Scientist: An arginine on one strand of the target, competence protein ComGG from Lactococcus, meets both chains of this antibody Fv.

The target sequence is: MTAVVDNQKNLNSQKSFLIAQLMAKMTVGMSHDQTNGKIVFNHGRVEYQKTGEKLVISVSLTDGGDYRFKLPLSEKTN

The starting design is: VH: EVQLEQSGAELMKPGASVKISCKATGYTFTDYFVEWIKQRPGHSLEWIGEIYPALNLAYYNEKVKGKVTFTADASSNTAYMQLSSLTSEDSAVYYCARWNPSSQYWGQGTTLTVSS VL: DIELTQSPATLSVTPGDSVSLSCRASQSIYGFLHWYQQKSHESPRLLIKYATQSMSGIPSRFSGSGSGTDFTLSINSVETEDFGVYFCQQSYSGAYTFGGGTKLDIK

Co-folded model of the target and the binder:
Amino acid sequence: MTAVVDNQKNLNSQKSFLIAQLMAKMTVGMSHDQTNGKIVFNHGRVEYQKTGEKLVISVSLTDGGDYRFKLPLSEKTN
Amino acid sequence: EVQLEQSGAELMKPGASVKISCKATGYTFTDYFVEWIKQRPGHSLEWIGEIYPALNLAYYNEKVKGKVTFTADASSNTAYMQLSSLTSEDSAVYYCARWNPSSQYWGQGTTLTVSS
Amino acid sequence: DIELTQSPATLSVTPGDSVSLSCRASQSIYGFLHWYQQKSHESPRLLIKYATQSMSGIPSRFSGSGSGTDFTLSINSVETEDFGVYFCQQSYSGAYTFGGGTKLDIK
Repeated sequence: MTAVVDNQKNLNSQKSFLIAQLMAKMTVGMSHDQTNGKIVFNHGRVEYQKTGEKLVISVSLTDGGDYRFKLPLSEKTN
Repeated sequence: EVQLEQSGAELMKPGASVKISCKATGYTFTDYFVEWIKQRPGHSLEWIGEIYPALNLAYYNEKVKGKVTFTADASSNTAYMQLSSLTSEDSAVYYCARWNPSSQYWGQGTTLTVSS
Repeated sequence: DIELTQSPATLSVTPGDSVSLSCRASQSIYGFLHWYQQKSHESPRLLIKYATQSMSGIPSRFSGSGSGTDFTLSINSVETEDFGVYFCQQSYSGAYTFGGGTKLDIK
């Protein structure tokens, strides 16, 4: 029973992180020219601020997960 | 103009439950988070949580887990906060607010007094 | 939880003085720091968002600076209407937190 509970908790944490990571990636595209903002998603919300050429991103999930990312503002194209 | 009108003061006994309302006018209610903030006399502000009315998605400060429930009624443009199992620690002024986007609006506050 | 420590707790000044209010975060919050003013018997009022961005209608004597862990609210030439309590608030963590406040008093 304990091992099953531990595996379920770990799996839910991995899912939450992947969802948060996706929300952060989407936020880069959705931020456009705004220096800061707050965006609503079905699984949570994002608050972001531009710092230099990066976007600092705070993700808060409805399950209580709280994740932070720092992503480049744009991807260079060749 | 944007206005948040809260329900009136409440005097409650320990162990009871209370529901505080926050009626929004002057903007599209379902498009913005409603924040809930607690302030005990002589204390700082405490963020309780928020609700996004369009999806009824609520986020709670972990410290209020099991104490507080948010709901929102899009047909009446009203957000609600229910407090359960009241104790003297729940005596405070409670604010609703709209913090997002560029402008911030606050309700007038609802005073809750819990006395034995 | 991210703890915000405001200092001093009380600041007694004469109108015309210039003051600085400090807010220190327990960890880096980058620029996710906001300043509020609360006058007696009133709801709080947002003055500065994201550390440095003044809200519309806020007098130019108010300014915010800092990033990371150390933040400052400056008031140049305090006016009588400025007396009250000032709070900082962070939005970097999903569980938003406020500082304990700095009371700005006359004298």

Numbering runs sequentially along each chain. What holds that arginine?

Colleague: It is target R45, and heavy E50 forms a salt bridge with it while heavy F33, heavy Y59 and light Y96 pack against it. All structures and binding effects here are computed predictions, not measurements.

Scientist: In the opening round, do heavy L57M and light G94R do anything to binding?

Colleague: Yes, they are predicted to weaken it, so the start remains the reference. Heavy L57, in CDR-H2, rests against target N42, and the backbone of light G94, in CDR-L3, hydrogen-bonds to target R45 and D66. The variant has no reliable pose, so neither mutation can be singled out.

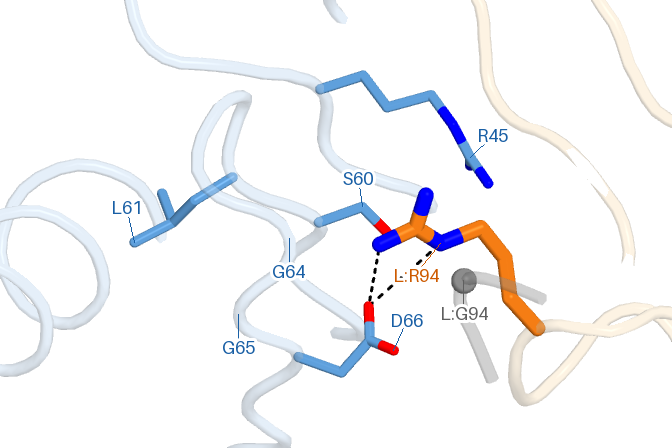
Light G94R near target R45 and D66, with the old side chain gray, the new one orange and target residues blue. Dashes in these pictures mark polar contacts in a single prediction; the text goes by what most predictions agree on, which may be fewer bonds.

Scientist: Do light Y92W and S93G, both in CDR-L3, reduce affinity?

Colleague: No, predicted affinity rises, and this becomes the reference. Tryptophan keeps the tyrosine's backbone hydrogen bond to target S58 and its packing on R68, and also reaches V56 and I57. Glycine gives up the serine's hydrogen bond to target D66. The broader ring may outweigh that loss, though the mutations come together.

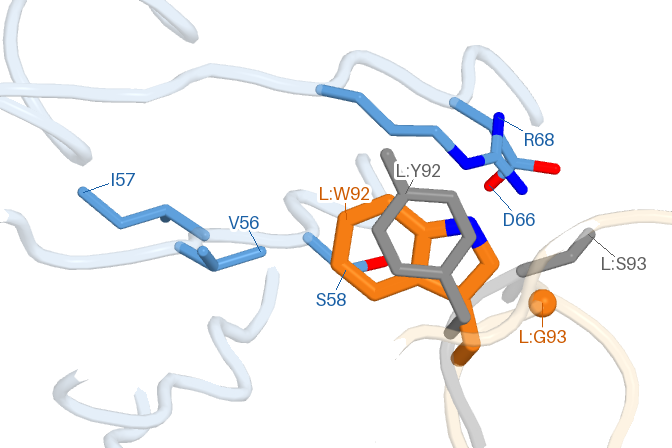
Light Y92W and S93G beside target V56, I57, S58, D66 and R68.

Scientist: Would heavy E50Q with light F32D bind better or worse?

Colleague: Far worse than the reference in the prediction, with no dependable pose. Heavy E50, in CDR-H2, pairs with target K38 and R45, and glutamine lacks its charge. Light F32, in CDR-L1, lies against target E47, Y48 and Q49, where aspartate would put acid beside acid. Either could hurt.

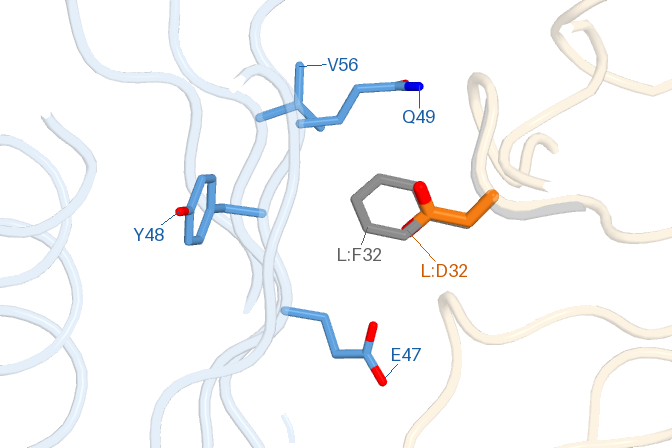
Light F32D, laid onto the earlier pose, near target E47, Y48 and Q49.

Scientist: Would you expect heavy L57K and light W92Y to loosen the hold?

Colleague: Yes, the modelled hold loosens greatly, and the pose is uncertain. Lysine puts a charge where leucine touches target N42, while tyrosine may give back the tryptophan's reach to target V56 and I57. Their effects can't be separated.

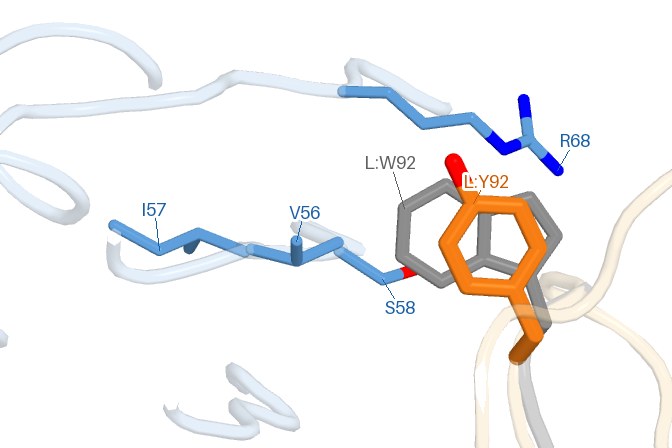
Light W92Y beside target V56, I57, S58 and R68.

Scientist: True or false: light W92Q with G93Q would boost affinity.

Colleague: False; predicted affinity falls steeply, without a trustworthy pose. Glutamine probably cannot match the ring's coverage from target V56 to S58. Light G93 only grazes target R68, but a side chain there might constrain the loop.

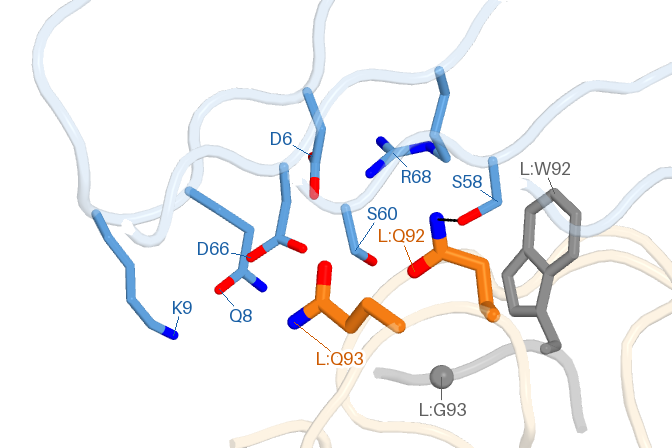
Light W92Q and G93Q, with target residues including S58, D66 and R68.

Scientist: Do light F32L and Y50R affect binding at all?

Colleague: Yes, computed binding is much weaker, and no pose is convincing. Leucine offers target E47, Y48 and Q49 less flat surface than phenylalanine. Light Y50, in CDR-L2, packs against target N36, and arginine replaces its ring with a flexible, charged chain. Either loss could matter.

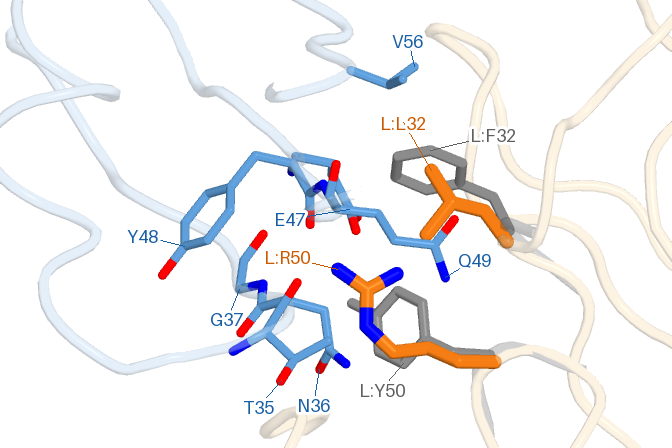
Light F32L and Y50R, laid onto the earlier pose, near target N36, E47 and Q49.

Scientist: Does light Y50M alone lower affinity?

Colleague: Yes, predicted affinity drops sharply, and the pose is unresolved. Methionine is uncharged and hydrophobic, which suggests that the contact with target N36 needs something more particular, perhaps a flat ring.

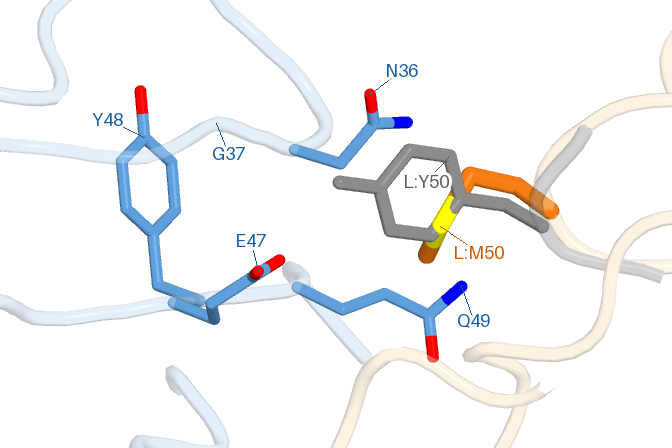
Light Y50M, laid onto the earlier pose, near target N36 and E47.

Scientist: Is light Y50K with G93D better or worse than the reference?

Colleague: Far worse, as modelled, with no secure pose. Lysine again takes the ring away from target N36. Aspartate replaces a glycine near target R68, but also near the acidic D66. Losing the tyrosine could be enough, judging by the previous round.

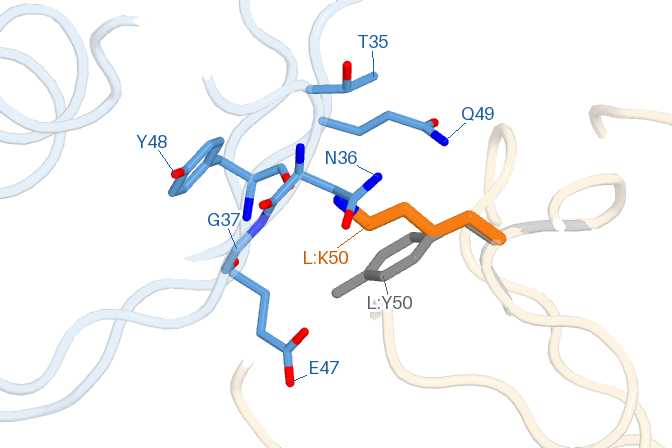
Light Y50K, laid onto the earlier pose, near target N36 and E47.

Scientist: Would light G31F, in CDR-L1, loosen the hold?

Colleague: Yes, it is predicted to loosen. Glycine's backbone hydrogen-bonds to target Q49, whereas phenylalanine only packs against that residue. Added bulk seems a poor trade at this polar spot.

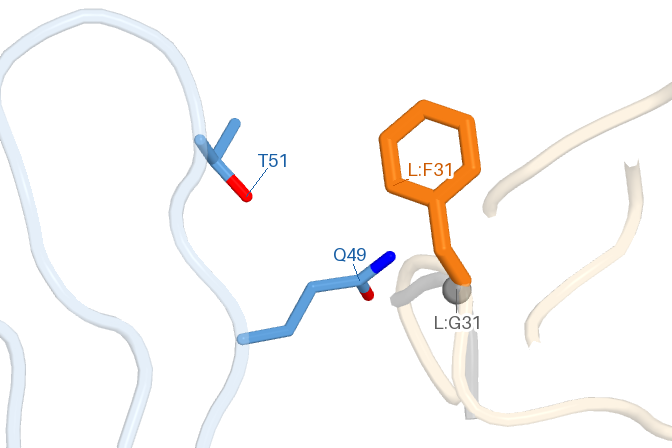
Light G31F beside target Q49 and T51.

Scientist: True or false: heavy Y59E, in CDR-H2, would raise affinity.

Colleague: False; computed affinity goes far down, and no reliable pose emerges. The tyrosine lies across target G44, R45 and T62. Glutamate might seem a natural partner for the arginine, but the ring's packing apparently matters more.

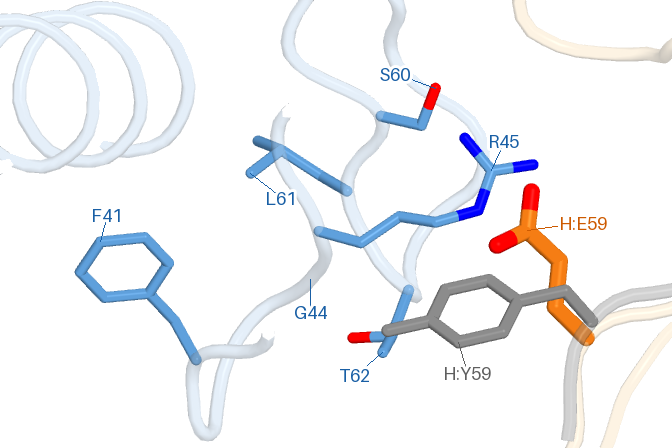
Heavy Y59E, laid onto the earlier pose, near target G44, R45 and T62.

Scientist: Does light Y50D make any difference?

Colleague: Yes, it greatly weakens predicted binding and leaves the pose in doubt. Aspartate is short and may be repelled by target E47. Since methionine also fares badly, the common cause is probably losing the tyrosine against target N36.

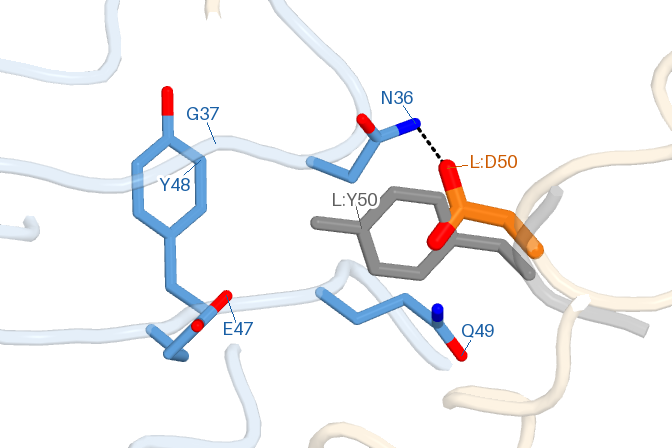
Light Y50D near target N36, E47 and Q49.

Scientist: Do heavy E35V and light S91Y reduce affinity?

Colleague: Yes, heavily in the prediction, with no credible pose. Valine in CDR-H1 cannot keep the glutamate's salt bridge to target K38. Light S91, in CDR-L3, just brushes target E47, and tyrosine may crowd that space. Either could be responsible.

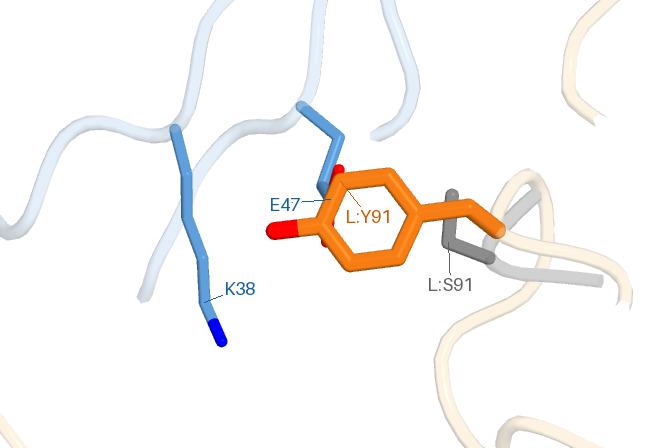
Light S91Y, laid onto the earlier pose, near target K38 and E47.

Scientist: Would light Y30E with G94R bind better or worse?

Colleague: Far better, by prediction, and it becomes the reference. In CDR-L1, glutamate keeps the tyrosine's contact with target V56 and turns a hydrogen bond with K70 into a salt bridge. Arginine retains glycine's backbone bond to target R45, adds a salt bridge to D66 and hydrogen-bonds to the backbone of L61, G64 and G65. Light G31 loses its bond to target Q49, but light Y50 gains one. Both new charges find partners, so neither gets sole credit.

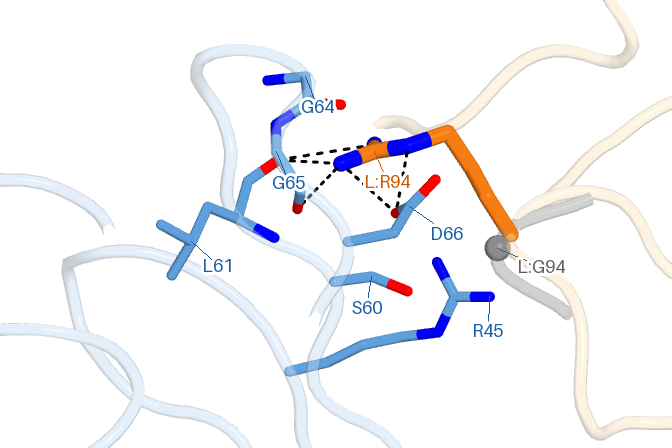
Light G94R among target R45, L61, G64, G65 and D66.

Scientist: Would you expect light F32Y and W92G to loosen the hold?

Colleague: Yes, the predicted hold is much looser. Tyrosine adds hydrogen bonds to the backbone of target E47 and V56, though it leaves Y48. Glycine keeps the backbone bonds to target S58 and R68 but loses the tryptophan's packing on them and on V56. That lost ring is a likely cause, though it isn't isolated.

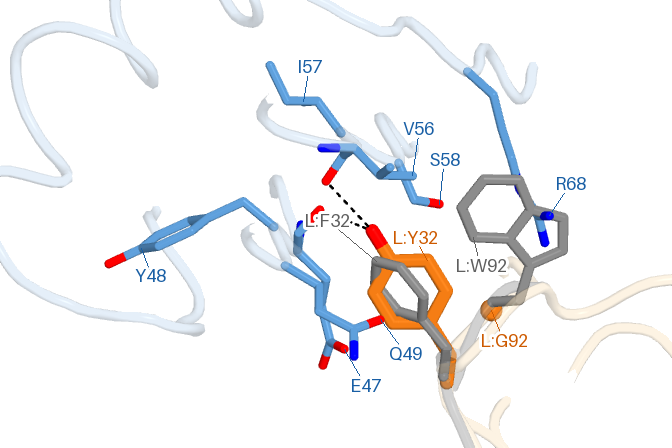
Light F32Y and W92G near target E47, V56, S58 and R68.

Scientist: True or false: heavy L57M alone would boost affinity.

Colleague: True, predicted affinity goes up, making this the reference. Leucine by now touches target T62, while methionine also reaches V40 and G44, so a longer, flexible, uncharged chain seems to fit better. It and light G94R are the very pair that scores worse on the starting design. The contacts don't explain that reversal, but the surrounding mutations appear to matter.

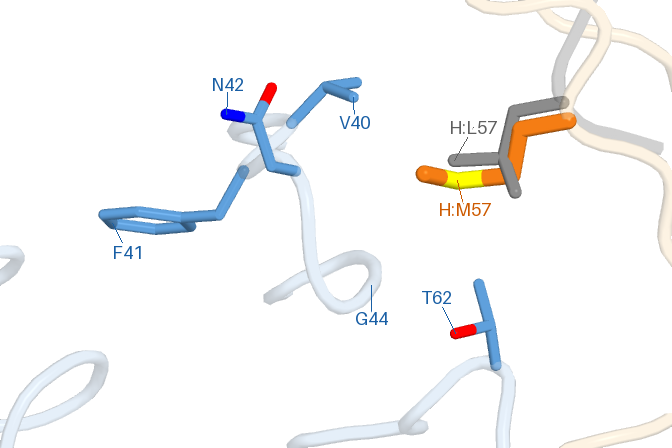
Heavy L57M beside target V40, G44 and T62.

Scientist: Which design comes out best overall?

Colleague: That one, with heavy L57M and light Y30E, Y92W, S93G and G94R. It is predicted to bind far better than the start, with a confidently modelled interface.

Its sequence is: VH: EVQLEQSGAELMKPGASVKISCKATGYTFTDYFVEWIKQRPGHSLEWIGEIYPALNMAYYNEKVKGKVTFTADASSNTAYMQLSSLTSEDSAVYYCARWNPSSQYWGQGTTLTVSS VL: DIELTQSPATLSVTPGDSVSLSCRASQSIEGFLHWYQQKSHESPRLLIKYATQSMSGIPSRFSGSGSGTDFTLSINSVETEDFGVYFCQQSWGRAYTFGGGTKLDIK

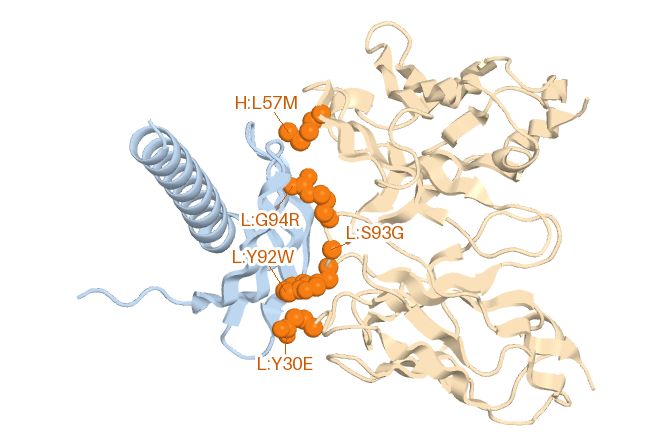
The final complex, with the target pale blue, the binder pale orange and the changed side chains as orange spheres.

Scientist: So what does this target want from a binder?

Colleague: The predictions favor matched charges alongside aromatic packing. Glutamates at heavy 35 and 50 meet target K38 and R45, glutamate at light 30 meets K70, and arginine at light 94 meets D66 and the nearby backbone. Heavy 57 suits methionine in this setting.

The clearest needs are tyrosine at light 50, against target N36, and at heavy 59, against R45. Paired mutations also point to tryptophan at light 92 and phenylalanine at light 32, over the strands carrying target V56 and E47. The predictions argue against trading those rings for charged or nonaromatic side chains and against bulk at light 31. Less certainly, they favor keeping the heavy glutamates charged and light 91 and 93 small.